A minibinder against a RidA family protein

The starting design is an 81-residue minibinder that lays its strands and one loop against a helical face of the target, a RidA family protein from Chloroflexota.

Target sequence: MTGRIRVPAGGPWGDRIGYSRAVRVDDRVWVSGTTGTRPDGTVPEGTEAQTRLALGIIEQALREAGSSGDEAVRVRVFATDIDEWEAIGAILVEHFGRAKPAMTMVQVARLIDPEHRIEIEVDAVIGSAR

Starting binder sequence: MIDERLVARARGIADEIRERLGPGSFEFTIERLQDGSLEVFLPEPISAVFWIQPDDERSPEEILAEVRARIEEYAEELAAR

Modelled complex:
Amino acid sequence: MTGRIRVPAGGPWGDRIGYSRAVRVDDRVWVSGTTGTRPDGTVPEGTEAQTRLALGIIEQALREAGSSGDEAVRVRVFATDIDEWEAIGAILVEHFGRAKPAMTMVQVARLIDPEHRIEIEVDAVIGSAR
Amino acid sequence: MIDERLVARARGIADEIRERLGPGSFEFTIERLQDGSLEVFLPEPISAVFWIQPDDERSPEEILAEVRARIEEYAEELAAR
């Protein structure tokens, strides 16, 4: 059965720019670029804490779509300071080490909020962990 | 609705589960945010987070049952690694 499932955005952007936290069509899940931002708009200090929070938000979105990080097939990382790649990478290995998704990590000039240090997007295919 | 007593009880649940799984099995922070929501954050080894909204109409017992269920699920995932 073909179906489209939308995981709503949790924050001010959903209705303002028309996006979902994640979209699932059949066995494929796309999780939107996610920063380490709390529902009240605050961010934890530093790239490591923001990375872990972003991954936690992504993991919840994957769970709501019926998936998990173990089914991740594509991860893109947009950092404001690429020299932090080893610290970011250590966290990614811990989270995605079993899935070993196709990976991009690059520096961007900036993200929407000056406090944002990292943004991560994830694609998953349900059933792909085998 | 989400008060400091609820927060303390949620932390107790996380502590209990962590002790059962083993010292150092996972880390957590459980805090009431500025907007009154409860943040349950399990930053490592596998990151997980969820929030209870400040206007949640469930009883404290119902909220804590969800907190327990979600942390138990996380602990089961870790044990399966």

The binder's Phe41, Val49 and Trp51 gather around the target's Leu53, with the last two also reaching Ile57. The loop between binder strands two and three runs past target Arg52 and His95, while the second helix faces Gln60 and Arg63. All structures and outcomes here are computer predictions of the interface, not measurements. Substitutions are always in the binder, and the working design is the best so far.

The first step changes Ser47 to Asp and Arg81 to His, and predicted binding is greatly reduced. No reliable pose emerges. Ser47, in the loop, normally hydrogen-bonds to the target's Arg52 backbone and to His95, beside Leu55. A carboxylate may fit poorly there, though the terminal residue, next to target Arg98, also changes.

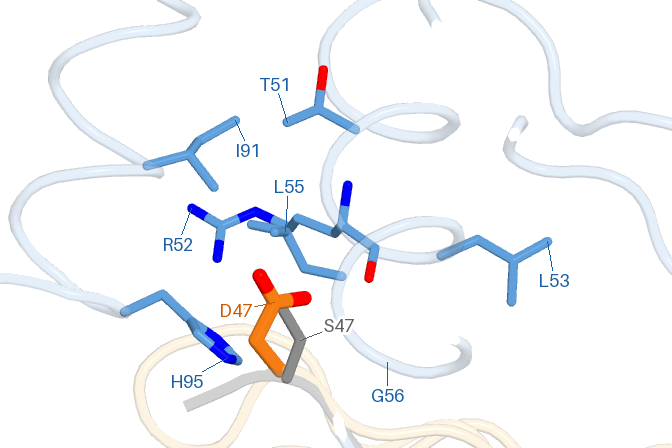
Ser47 to Asp, overlaid on the earlier pose near target Arg52, Leu55 and His95, with the old side chain gray, the new one orange and target residues blue. Each close-up shows one of several predicted models, with close polar atoms joined by dashes; the description keeps to bonds found in a majority of the models.

Glu39 to Tyr with Ser47 to Phe is predicted to be severely damaging. The model cannot place the binder with confidence. Tyrosine cannot form the salt bridge that Glu39, on strand two, makes with target Arg38, and phenylalanine may crowd serine's niche.

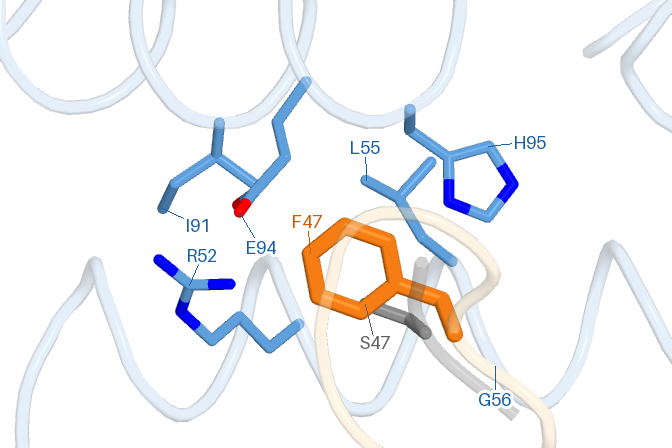
Ser47 to Phe, overlaid on the earlier pose near target Arg52, Leu55 and His95.

Pairing Glu39 to Tyr with Arg81 to Tyr makes the design far less likely to bind, by the model. The pose is again uncertain, although Ser47 is intact. Losing the charge opposite target Arg38 could explain both Tyr39 results, but neither isolates it.

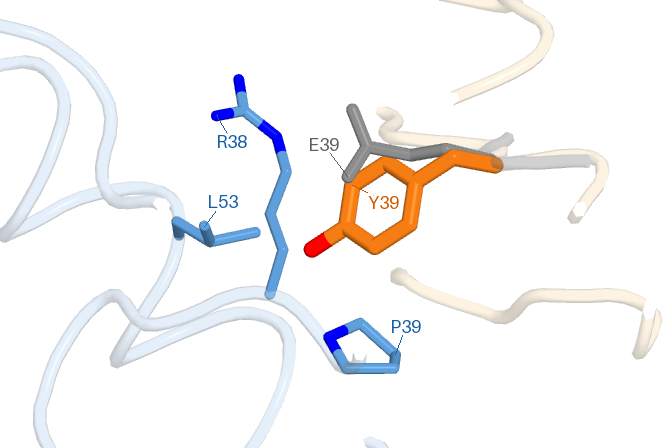
Glu39 to Tyr, overlaid on the earlier pose near target Arg38, Pro39 and Leu53.

With Glu44 to Ala and Glu73 to His, predicted binding is improved. Loop residue Glu44 had paired with target Arg52 but sat near the like-charged Glu94, and alanine only brushes Arg52. On helix two, His73 trades a salt bridge with target Arg63 for a faint contact, and binder Glu77 no longer sits near target Asp70. Relief of repulsion may outweigh the lost bridges. Both substitutions enter the working design.

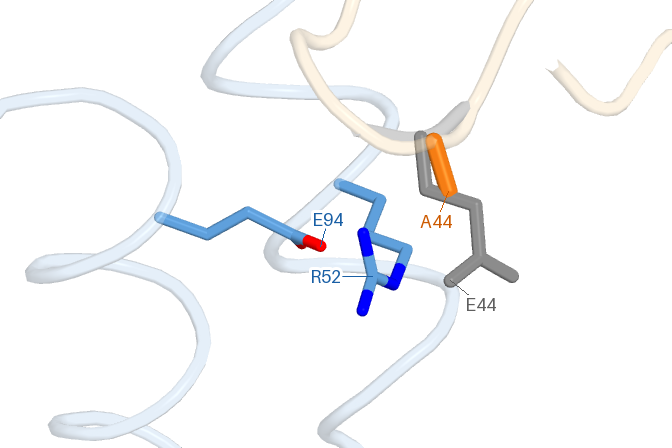
Glu44 to Ala, beside target Arg52 and Glu94.

Pro45 to Arg and Arg70 to Asn together leave predicted binding essentially unchanged. Where proline rested against target Glu94, Arg45 makes a backbone hydrogen bond. Asn70 hydrogen-bonds to target Gln60 and Arg63, whereas Arg70 only grazed Gln60. However, binder Ser47 loses its bond to Arg52, and Glu77 a salt bridge with Arg63. Gains and losses seem to cancel, and the pair is not kept.

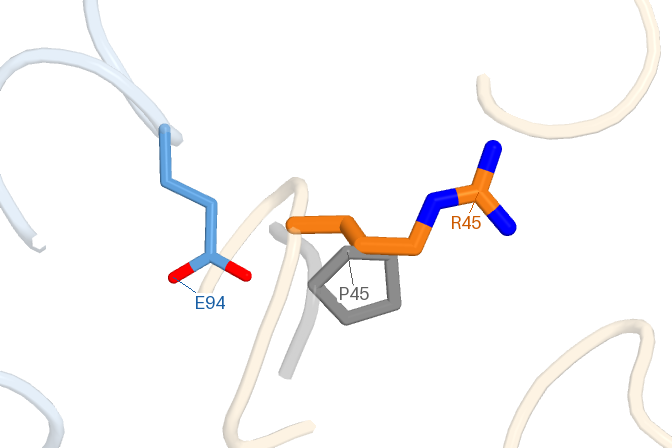
Pro45 to Arg, beside target Glu94.

After Leu33 to Phe and Phe41 to Tyr, the design is predicted to bind much more weakly. Its placement becomes unreliable. Leu33, on strand one, had leaned on target Arg38, and Phe41 on Arg52 and Leu53. Either the larger ring or the added hydroxyl might disturb that fit.

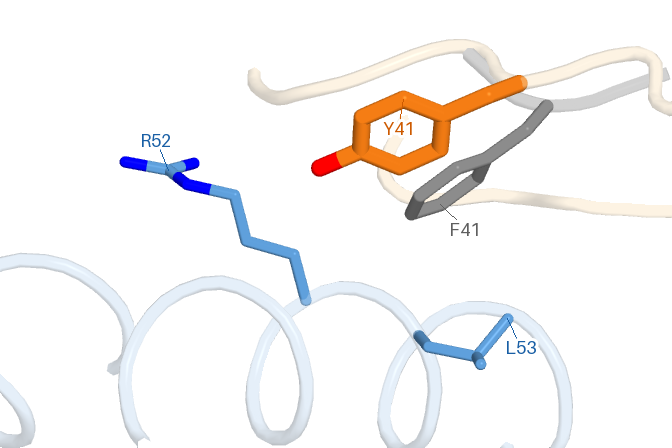
Phe41 to Tyr, beside target Arg52 and Leu53.

Glu39 to Trp plus Ser47 to His sharply reduces predicted binding. With no dependable pose, only the old contacts offer clues: bulky rings replace both the partner of target Arg38 and the small hydroxyl bonded to the Arg52 backbone.

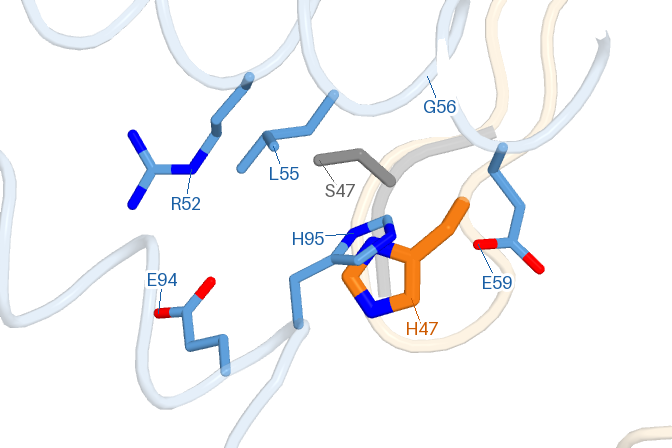
Ser47 to His, near target Arg52, Leu55 and His95.

Changing Pro43 to Ile and Arg81 to Lys is predicted to be damaging. Pro43 had lain against target Arg52 and hydrogen-bonded to it through the backbone. Isoleucine only skims Arg52 and Glu94, and binder Pro45 loses touch with Glu94. Lys81 preserves arginine's contacts, including a salt bridge with target Asp70, so suspicion falls on the loop, which proline's rigid ring may help shape.

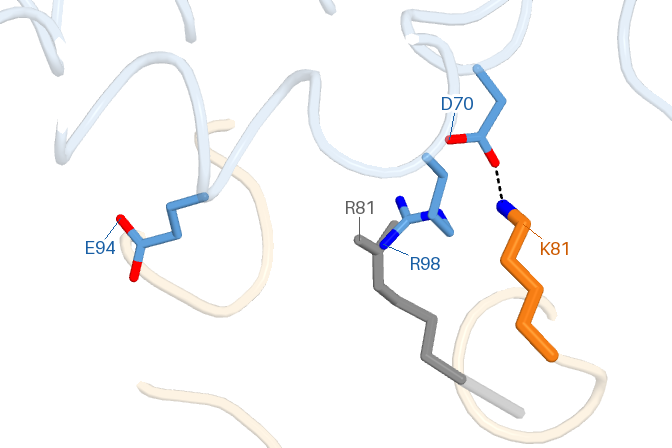
Arg81 to Lys, near target Asp70, Glu94 and Arg98.

Ser47 to Val with Trp51 to Phe leaves the design much less likely to bind, by the model. Val47 touches target Arg52 and Gly56 but makes neither of serine's hydrogen bonds. On strand three, Phe51 keeps target Pro39 but loses Leu53 and Ile57. A polar anchor and a hydrophobic one thus appear to weaken together.

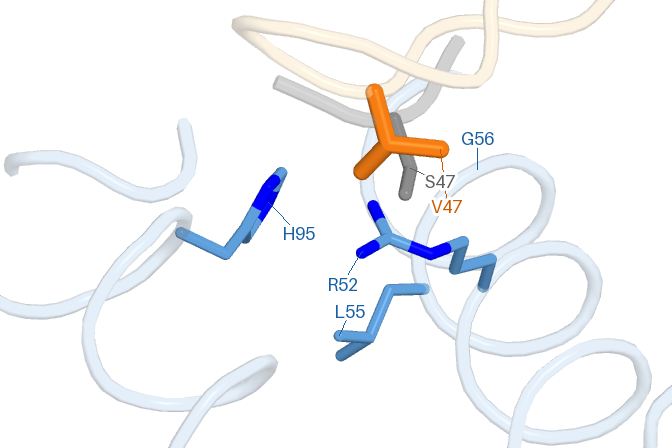
Ser47 to Val, among target Arg52, Leu55, Gly56 and His95.

Combining Pro43 to Ile with Trp51 to Phe reduces predicted binding. Again Ile43 hardly reaches target Arg52, and Phe51 retains only Pro39, suggesting that a single ring is too small to span this patch. Binder Ser47 also loses its bond to His95. The drop is smaller than when Phe51 accompanied Val47, hinting that the serine matters more than the proline.

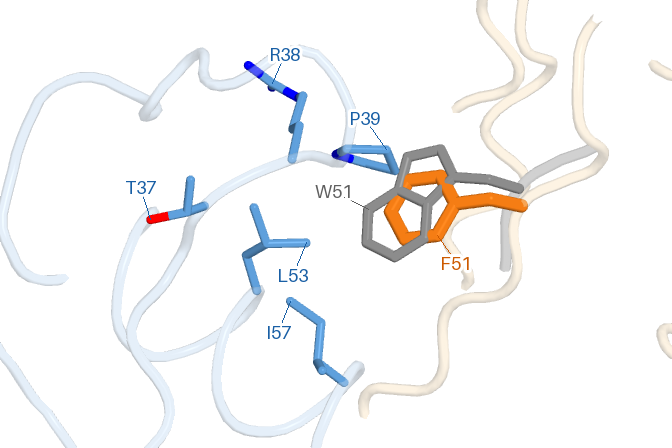
Trp51 to Phe, near target Pro39, Leu53 and Ile57.

Phe41 to His and His73 to Phe are predicted to be highly damaging. Their own contacts explain little: His41 still meets target Arg52 and Leu53, and position 73 still just grazes Arg63. Nearby, binder Pro43 and Ser47 both lose their hydrogen bonds to Arg52, so the more polar ring at 41 may unsettle the loop.

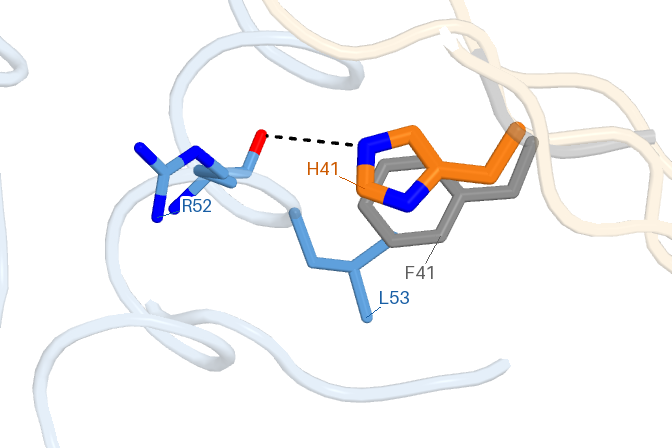
Phe41 to His, beside target Arg52 and Leu53.

With Asp35 to Asn and Trp51 to Leu, predicted binding falls steeply. No trustworthy pose remains. Neutralizing loop residue Asp35 should ease repulsion from target Asp40, so the likelier cause is that leucine, like phenylalanine, covers too little of Pro39, Leu53 and Ile57.

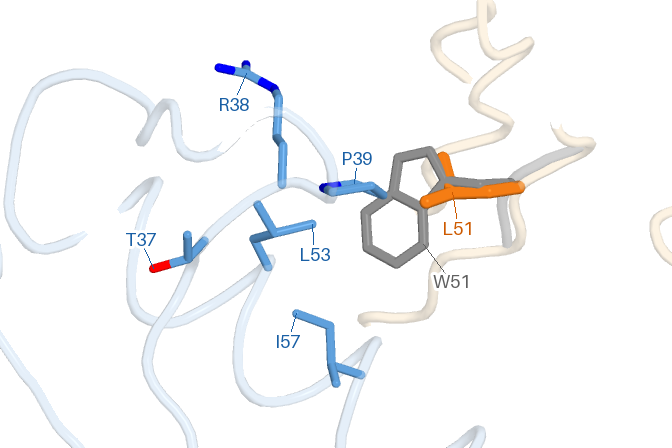
Trp51 to Leu, overlaid on the earlier pose near target Pro39, Leu53 and Ile57.

Glu39 to Gln and Val49 to Ile give a design predicted to bind far more weakly. Conservative as both look, the model finds no convincing placement. Glutamine lacks the charge to pair with target Arg38, and isoleucine may overfill valine's place against Leu53, Gly56 and Ile57.

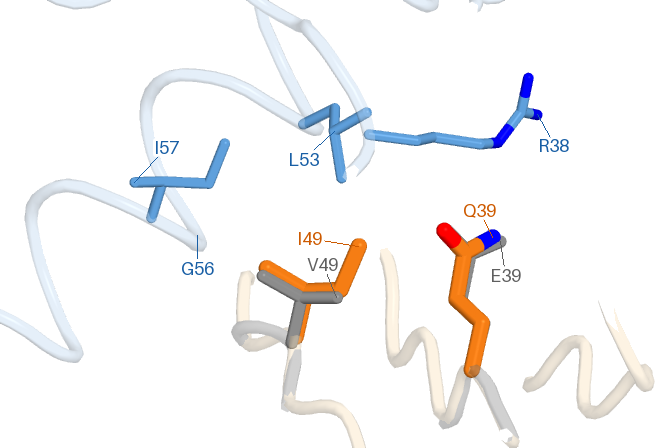
Val49 to Ile and Glu39 to Gln, overlaid on the earlier pose near target Arg38, Leu53, Gly56 and Ile57.

Ala44 to Arg together with Ala69 to Glu is predicted to be advantageous. Where alanine scarcely met the target, Arg44 lies along Arg52 and Glu94 and forms a salt bridge with Glu94, despite Arg52's like charge. Position 69, on helix two, has no steady target contact before or after. The new bridge is the more plausible cause, and both substitutions are carried forward.

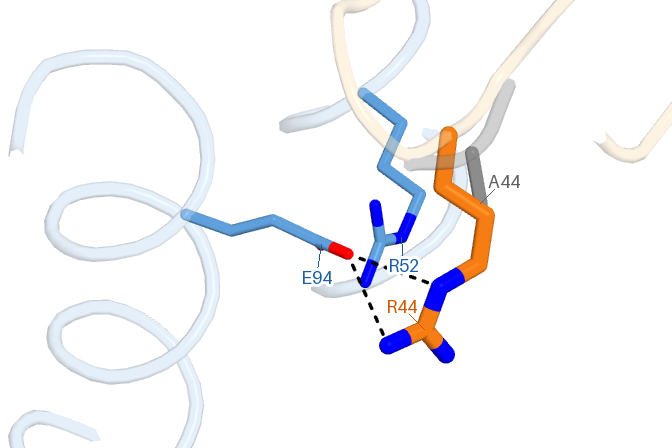
Ala44 to Arg, beside target Arg52 and Glu94.

Pro43 to Asp, with Arg44 to Ala, greatly reduces predicted binding. Asp43 gains a salt bridge to target Arg52, but Ala44 makes no steady contact. Binder Pro45 leaves Glu94, and Ser47 loses both Leu55 and its bond to Arg52. One attractive charge pair apparently cannot make up for a poorly seated loop.

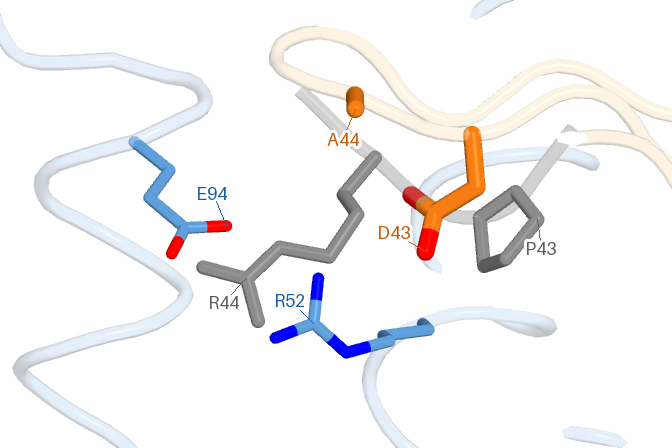
Arg44 to Ala and Pro43 to Asp, beside target Arg52 and Glu94.

Ala48 to Tyr and Arg70 to His make the design much more likely to bind, by the model. On strand three, alanine had only brushed target Gly56. Tyrosine stretches across Glu59, Gln60 and Arg63, hydrogen-bonding to the last. His70 gives up arginine's bond to Gln60 but replaces repulsion from Arg63 with a hydrogen bond. Binder Ile46 also gains contact with Glu59, and Val49 a backbone-to-backbone bond with Gly56. Broader coverage and better charge matching probably both help, and the pair joins the working design.

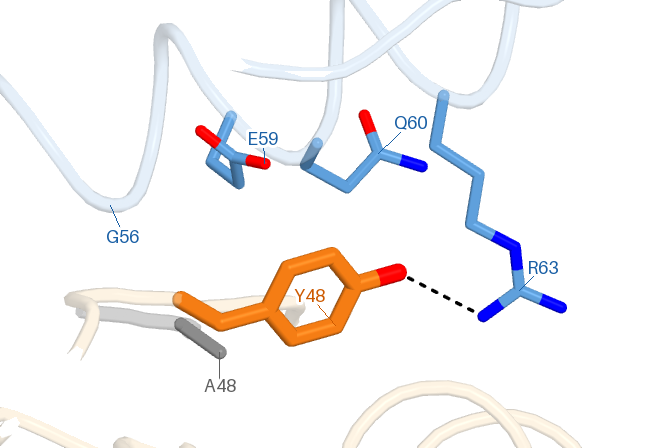
Ala48 to Tyr, near target Gly56, Glu59, Gln60 and Arg63.

Ile46 to Leu with Tyr48 to Ala is predicted to weaken binding. In the loop, Leu46 keeps target His95 but loses Glu59. Ala48 gives up all of tyrosine's contacts, and Val49's backbone bond to Gly56 disappears. Since His70 remains, this supports a role for the tyrosine, though Leu46 may share the blame.

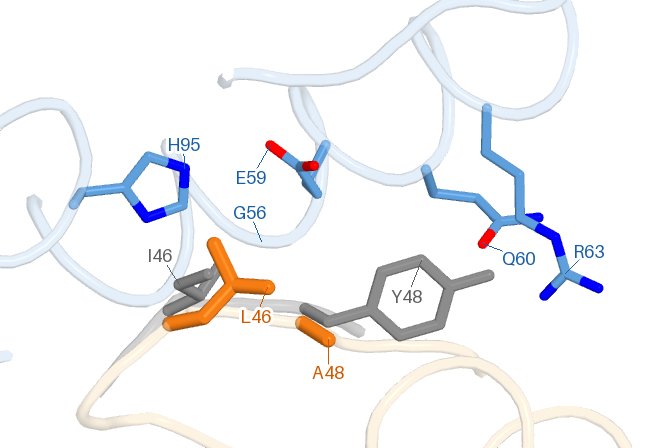
Tyr48 to Ala and Ile46 to Leu, near target Gly56, Glu59, Gln60, Arg63 and His95.

The best design overall carries Arg44, Tyr48, Glu69, His70 and His73. It has a confidently modelled interface, in which Glu69 now forms a salt bridge with target Arg63, and is predicted to bind much more tightly than the start.

Final binder sequence: MIDERLVARARGIADEIRERLGPGSFEFTIERLQDGSLEVFLPRPISYVFWIQPDDERSPEEILAEVREHIEHYAEELAAR

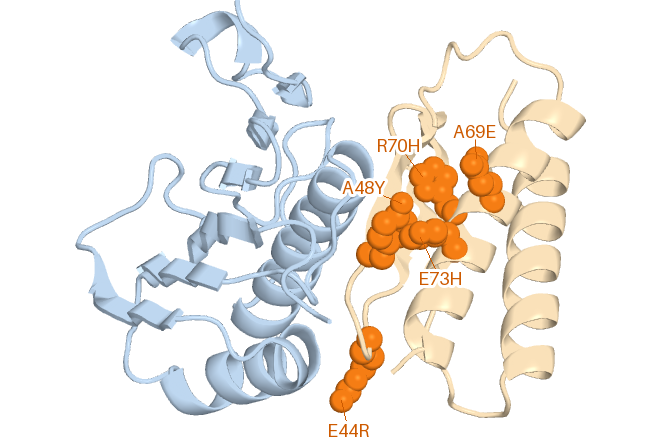
The whole final complex, with the target pale blue, the binder pale orange and side chains that differ from the start as orange spheres.

Because substitutions came in pairs, the preferences at single positions are inferences. The predictions favor a hydrophobic center of binder Phe41, Val49 and a full-sized Trp51 over target Leu53 and Ile57, flanked by an acidic residue at 39 for target Arg38. In the binder's loop they favor Pro43 and a small, hydrogen-bonding Ser47 against target Arg52, with a positive side chain at 44 for Glu94. Around target Gln60 and Arg63, they favor tyrosine at binder position 48 and an uncharged hydrogen-bonding residue at 70.

They argue against removing the binder's charge at 39, replacing Pro43 or Ser47, shrinking Trp51, making Phe41 more polar, or placing an acid near target Glu94. Above all, they favor adding contacts at the edges while leaving the hydrophobic center and the loop's hydrogen bonds in place.